Mutational analysis of a minibinder against a HIT domain-containing protein

The target is a HIT domain-containing protein from Actinomycetota.

Target sequence, possibly one domain of the protein: MHRYPQVTVRLNPKWWPGTPGNLLVVPHAHHENLFDLPLDLAEPLHRATRDAAIALKRALDCEGVSTRQHNEPAGHQDVWHYHVHVFPRYTDDGLYGSHGAWASAEEMSAMADRIRSAWPS

Starting minibinder sequence: GLNLSKEDKKLYVYIMSVVKKNDPELYKYQMKKTGLSKDEIKSLEKFVKKLDKIINIDDDDDN

Folding the sequences together gives this model.
């Protein structure tokens, strides 16, 4: 979606069905999770997360935005490189009772175009 | 090797491809630590390349 000097934001291919669209905020340097993340990445990651959330609101006119970042197995960390999920929210969207599903190539292409066009400059 | 589902392996390599562009030697080291076979890594990297084409149609990658 967008590349910063230290952080890249990518479209996640896996979405919750009630909240289509999901962005991954990923630092270029390898750090496993929150406990390994140096503080000098805090501002670049926050800026990218904030821009991603703004882009979602513009593109999808969603009622809210959630962010998630997971640490360690009990914290539901499956991928051991620091990343923040940023995704749209709606009243009664059923998020906490659903499982992610893979978007089609057509759905991904259309969503990527909408979000990219809405990215704050 | 890692005890990840097939879907989690795809997401892992998709996320780690960001590291690959920044530090390819560190990426190689991290991929080696997974215990995944050379063939599985190549298959996962091919999947990521397809995704990049789908979502980055108007972007050019640096070589």
């Amino acid at each position: 979606m967008h590349r910063y000097p230290q952080v890249t934001v990518r479209l996640n291919p896996k979405w919750w069905p009630g909240t289509p669209g999901n962005l991954l905020v990923v630092p270029h340097a390898h750090h496993e999770n929150l406990f390994d993340l140096p503080l000098d990445l805090a501002e670049p990651l926050h800026r990218a997360t904030r821009d991603a959330a703004i882009a979602l609101k513009r593109a999808l006119d969603c009622e809210g935005v959630s962010t998630r970042q997971h640490n360690e197995p009990a914290g539901h960390q499956d991928v051991w490189h620091y990343h923040v999920h940023v995704f749209p929210r709606y009243t009664d969207d059923g998020l906490y009772g659903s499982h992610g599903a893979w978007a089609s190539a057509e759905e991904m292409s259309a969503m990527a175009d909408r979000i990219r066009s809405a990215w704050p400059s | 090797g890692l005890n990840l589902s097939k879907e989690d392996k795809k997401l892992y390599v998709y996320i780690m491809s960001v590291v690959k562009k920044n530090d390819p030697e560190l990426y190689k080291y991290q991929m080696k630590k997974t215990g995944l076979s050379k063939d599985e890594i190549k298959s996962l990297e091919k999947f990521v390349k397809k995704l990049d084409k789908i979502i980055n149609i108007d972007d050019d990658d640096d070589n």

All structures and binding effects described here are predicted by computation, not measured.

(1) The K10->E variant is set against the parent sequence, initially the starting design, and its predicted binding is indistinguishable. In the binder's first helix, lysine and glutamate both rest against target W102. The contact probably relies on the methylene groups they share, whatever the terminal charge. The parent stays unchanged.

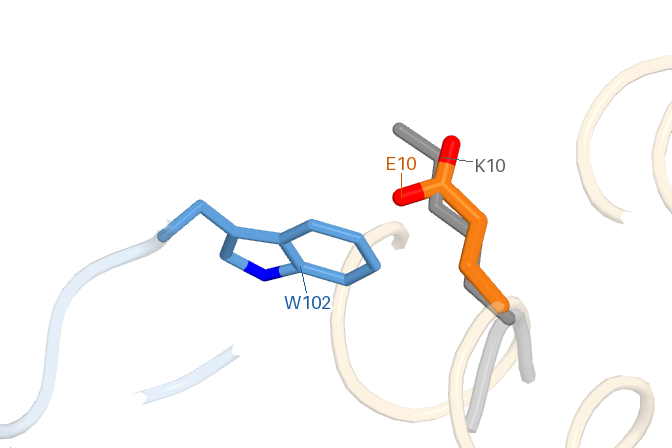
K10->E beside target W102, with the old side chain in gray, the new one in orange and the target in blue. Each close-up shows one of several predicted models, with close polar atoms joined by dashes; some don't hold up in repeat predictions, and the text doesn't count them.

(2) For Y12->R, Q30->E and I55->L together, the prediction is much poorer binding. Arginine in the first helix keeps the tyrosine's contact with target V79 and adds a hydrogen bond to the backbone of target D78. In the second helix, however, glutamate loses the glutamine's hydrogen bond to target H30, and in the third, leucine gives up target A112. Binder M16 also leaves target H30, and binder L51 leaves target M108. These losses may outweigh the new bond, but no single mutation can be blamed.

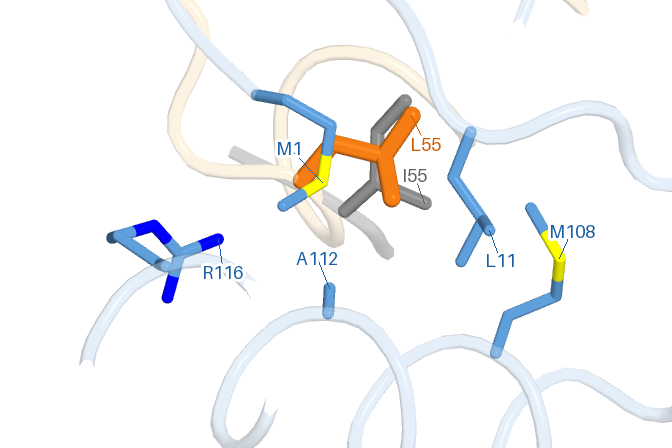
I55->L with target L11, M108, A112 and R116.

(3) The combination of E7->M, L11->V and N22->Q seems to hurt modelled binding. Binder E7 hydrogen-bonds to and lies against target W102, whereas methionine only grazes target D78. The shorter valine loses the leucine's contact with target V79, while glutamine, like asparagine, rests on target H28. A looser hold at the start of the first helix is a plausible cause, although the mutations are not separated.

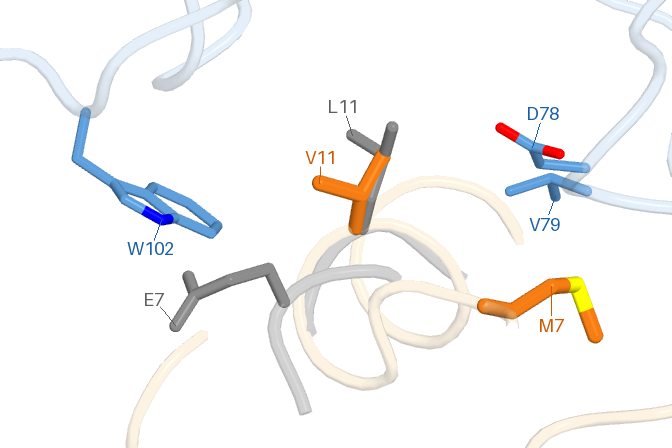
E7->M and L11->V near target D78, V79 and W102, with the old binder overlaid on the new pose.

(4) The K21->N variant is predicted to keep its affinity. Binder K21, late in the first helix, lies against target R3, bringing like charges together, and asparagine makes no lasting target contact. Lost packing and relieved repulsion may cancel, or both may be minor. The mutation is not adopted.

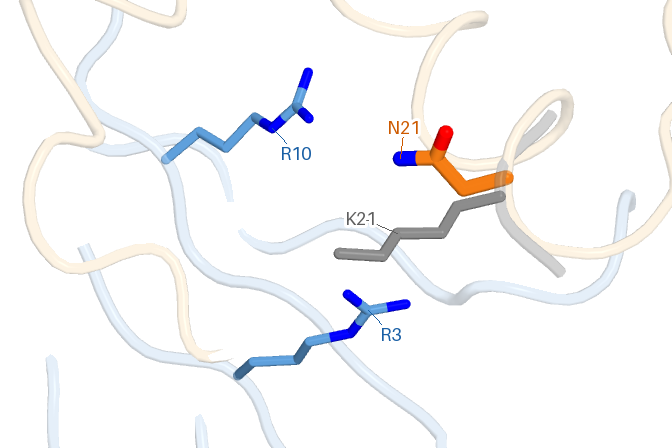
K21->N near target R3 and R10.

(5) The V19->P variant also matches the parent sequence in computed binding. Proline sits against target H30 and H81 as valine does. Nearby, binder M16, K21 and N22 lose their packing on the target, while binder Y12 gains target D78 and binder I55 gains target R10. Proline usually disturbs helices, but its compact ring appears to be an adequate substitute here. The parent retains valine.

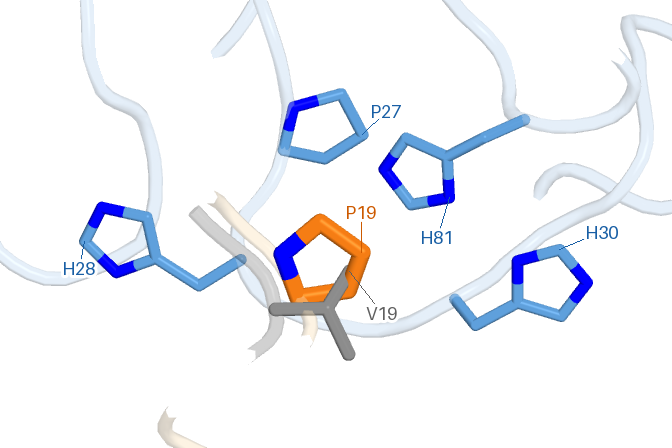
V19->P with target P27, H28, H30 and H81.

(6) With V19->L, the predicted result is poorer binding. Leucine still meets target H30 and H81, while binder M16 loses target H30 and binder K21 loses target R3. The tolerated proline incurs these losses too, so they do not explain the decline. The site between the histidines may simply suit a compact side chain better than a longer one.

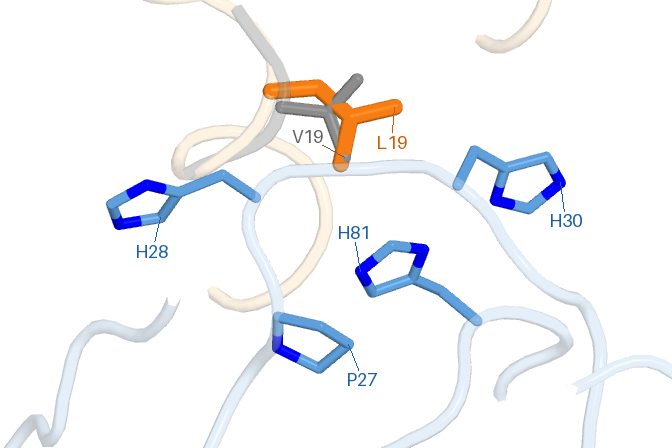
V19->L with target P27, H28, H30 and H81.

(7) The L4->G change seems to do nothing to modelled binding. This leucine, in the binder's N-terminal loop, only brushes target D78, and glycine has no persistent contact. A nonpolar side chain at the edge of a carboxylate presumably has little to offer. The parent is kept.

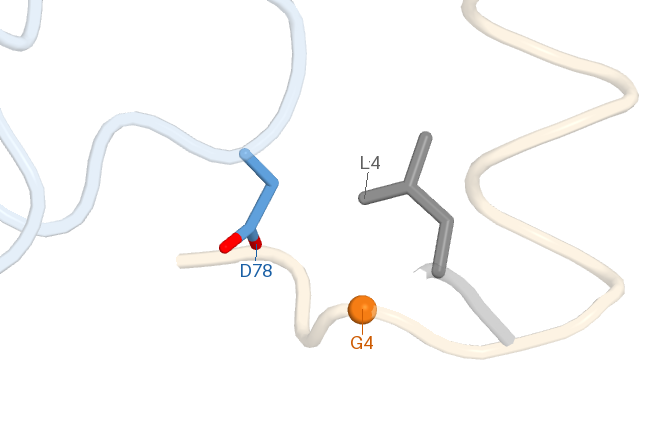
L4->G near target D78.

(8) The N22->L variant is predicted to lose affinity. Both side chains lie against target H28 at the end of the binder's first helix, but binder V19 now loses target H81. Leucine may shift the preceding helical turn, although the contacts at position 22 itself offer no explanation.

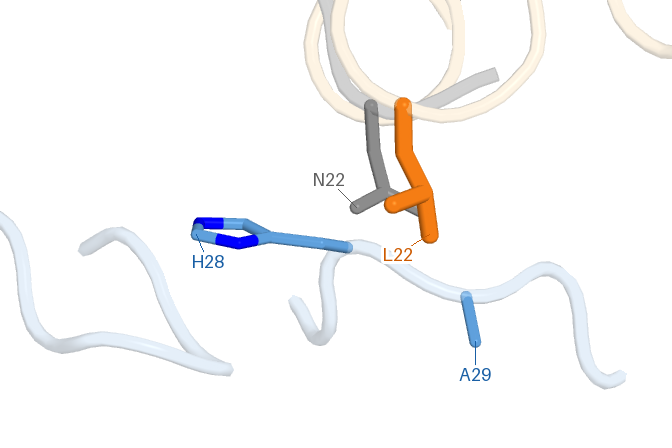
N22->L beside target H28 and A29.

(9) Set against the parent sequence, the L11->Y variant is inferior in computed binding. Tyrosine preserves the leucine's contact with target V79, but farther along the first helix, binder I15, M16 and K21 lose target V26, H30 and R3, respectively. This pattern suggests that the bulky ring alters how the helix is seated.

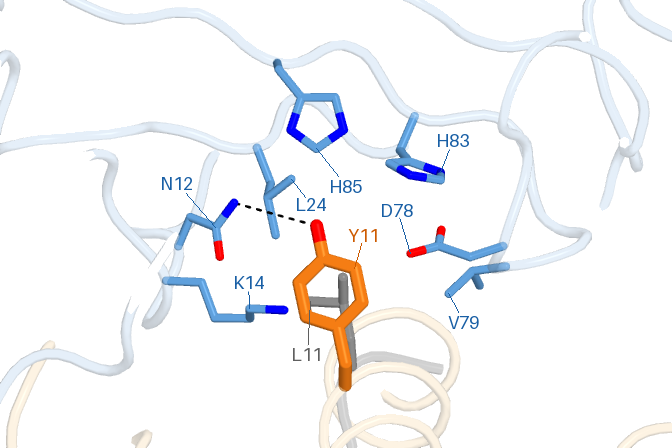
L11->Y among target N12, K14, L24, D78, V79, H83 and H85.

(10) For I57->Y, the prediction is improved binding. Neither residue holds a steady target contact from this position in the binder's C-terminal loop, so direct contacts do not account for the gain. Elsewhere, binder L11 gains target P13 and W102, and binder L51 also reaches target W102, while binder M16 loses target H30. The benefit may thus be indirect. This variant becomes the parent sequence.

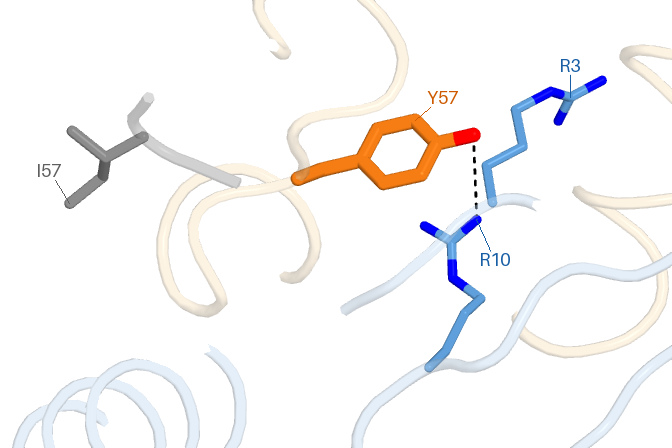
I57->Y near target R3 and R10, with the old binder overlaid on the new pose.

(11) The Y14->F change seems to hurt predicted binding. In the first helix, binder Y14 nestles against target R10, L11, P13 and L24 and hydrogen-bonds to the backbone of target L11. Phenylalanine keeps most of this packing and shows a backbone hydrogen bond to target R10, but loses both interactions with target L11. Since only a hydroxyl is removed, that group probably anchors the ring to the target strand.

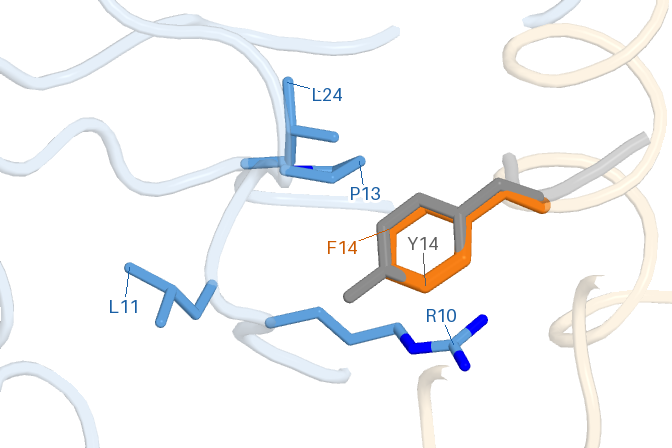
Y14->F with target R10, L11, P13 and L24.

(12) The I15->K variant is predicted to lose much of its affinity. Binder I15, midway along the first helix, fills a site formed by target L24, V26, V79, H81 and H83. With lysine, the complex cannot be modelled reliably, so no new contacts can be assigned. The likely reason is the cost of burying a charge in a largely hydrophobic pocket.

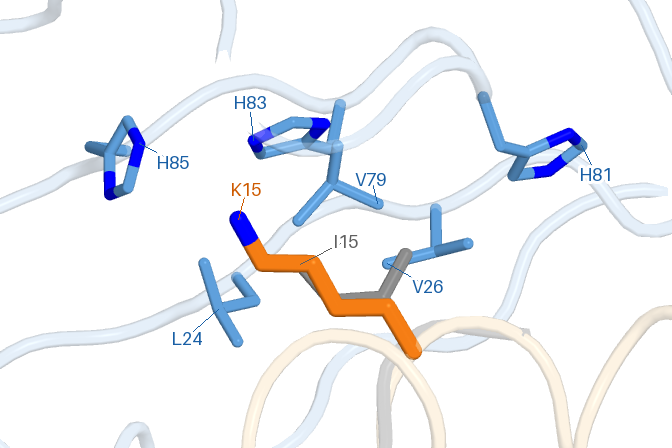
I15->K, overlaid on the earlier design's pose, among target L24, V26, V79, H81, H83 and H85.

(13) A variant combining K21->A, N22->Y and I54->A falls below the parent sequence in computed binding. Alanine at position 21 leaves target R3, and tyrosine stays on target H28 without the asparagine's hydrogen bond to that residue's backbone. In the third helix, A54 keeps target A105 and adds a backbone hydrogen bond to target S109. Binder V18 gains target T8 and R10, but binder V19 loses target H30, and binder L51 loses target W102 and M108. Thinner packing by the third helix may contribute, though the cause is not isolated.

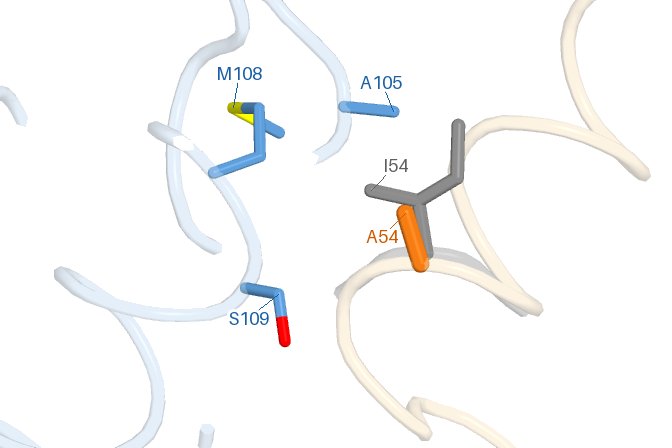
I54->A with target A105, M108 and S109.

(14) The predicted outcome of V18->R is much poorer binding. Binder V18 lies against target V26 and H28. Arginine hydrogen-bonds to the histidine, but abandons the valine and places a positive charge near target R3. Repulsion and lost hydrophobic packing probably dominate, despite new contacts elsewhere, including a hydrogen bond from binder Y57 to target R3.

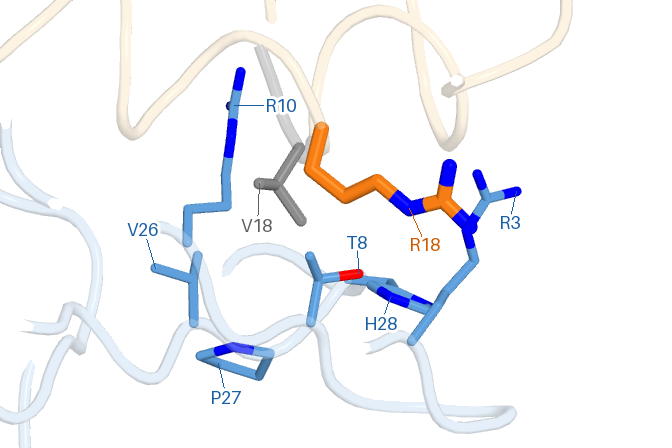
V18->R among target R3, T8, R10, V26, P27 and H28.

(15) Together, L11->I, I15->L and L51->Y seem to hurt modelled binding severely. Binder I11 trades target K14 for V79 while keeping target P13 and W102. Leucine at position 15 remains in the hydrophobic pocket but misses target H81, and tyrosine in the third helix keeps target P13 and M108 but loses W102. The mutations preserve much of the nonpolar character, which suggests that shape matters too, although their shares of the loss are unknown.

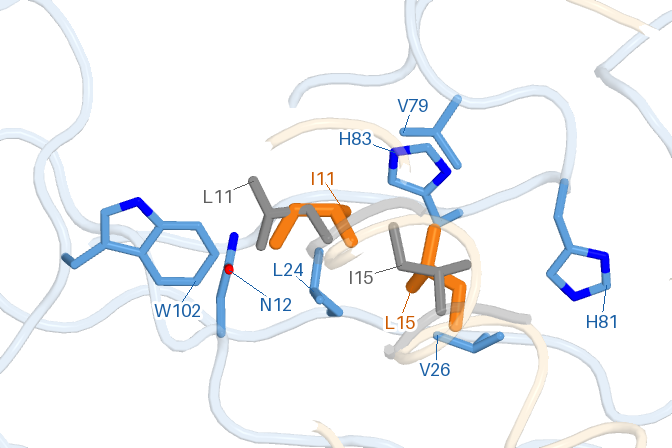
I15->L and L11->I with target L24, V26, V79, H81, H83 and W102.

(16) The variant carrying E7->D, N22->Y and L51->V is predicted to gain affinity. Where binder E7 only rests on target W102 in the parent, the shorter aspartate also hydrogen-bonds to it and forms a salt bridge with target K14. Tyrosine again lies on target H28 without the asparagine's hydrogen bond, and valine keeps target P13 while giving up W102 and M108. Binder M16 regains target H30, binder V18 adds target T8 and R10, and binder L11 loses target P13. The aspartate's polar contacts are a plausible source of the gain, but it is not tested alone, and N22->Y also appears in the weaker variant 13. All three mutations enter the parent sequence.

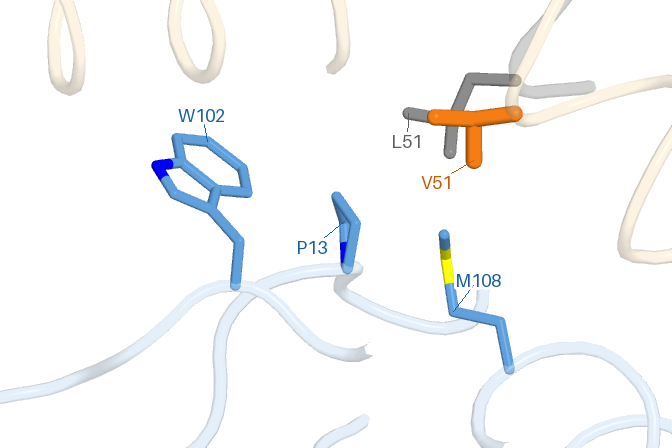
L51->V with target P13, W102 and M108.

(17) Against this parent, the variant with L4->I, V51->T and Y57->G is inferior in predicted binding. Isoleucine loses the leucine's contact with target D78, while threonine, like valine, meets target P13. In the parent, binder Y57 now lies against target R3, T8 and R10 and forms a backbone hydrogen bond to the first of these. Glycine retains none of this, and binder V18 loses target T8. Given the earlier benefit of tyrosine, its removal is the likeliest cause, though the other mutations may contribute.

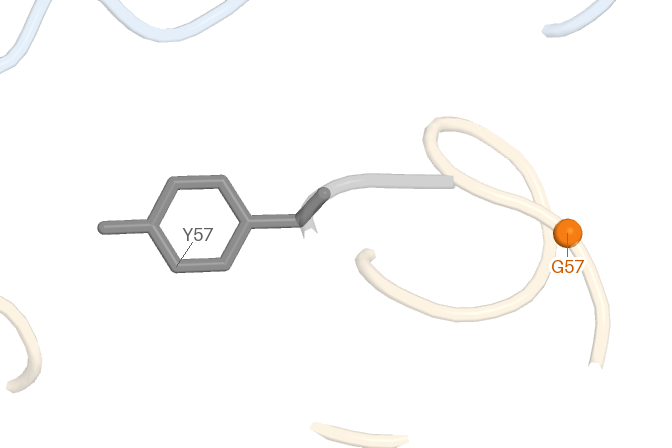
Y57->G, with the old binder overlaid on the new pose and no target residue close enough to be drawn.

The best design overall is variant 16, which carries E7->D, N22->Y, L51->V and I57->Y. It is predicted to bind far better than the starting design, and its interface is modelled with confidence.

Final sequence: GLNLSKDDKKLYVYIMSVVKKYDPELYKYQMKKTGLSKDEIKSLEKFVKKVDKIINYDDDDDN

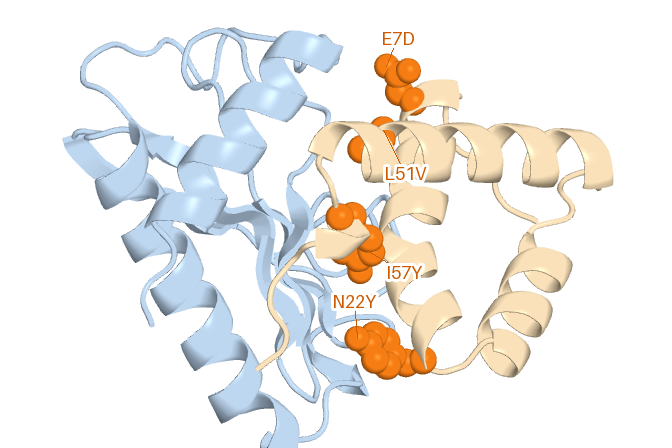
The final complex, with the target in pale blue, the binder in pale orange and side chains that differ from the start as orange spheres.

The predictions favor an interface centred on the binder's first helix. Position 14 calls for tyrosine, whose hydroxyl can reach the backbone of target L11. Position 15 suits isoleucine in the pocket of target L24, V26, V79, H81 and H83. Positions 18 and 19 suit compact nonpolar residues, facing target V26 and H28 and target H30 and H81, respectively, and leucine remains the best tested choice at position 11. Binder positions 4, 10 and 21 appear more permissive.

Around this core, the models favor tyrosine at binder position 57, beside target R3, T8 and R10. They also favor D7, Y22 and V51 as a set, with the aspartate engaging target K14 and W102. In the final model, binder I54 and I55 cover the target helix from A105 to A112, and binder D52, D60 and D62 form salt bridges with target R10, R116 and R3, respectively, although these residues are not tested individually. The predictions argue against positive charge at binder positions 15 and 18, a bulky ring at 11, leucine at 19 or 22, and removal of the hydroxyl at 14.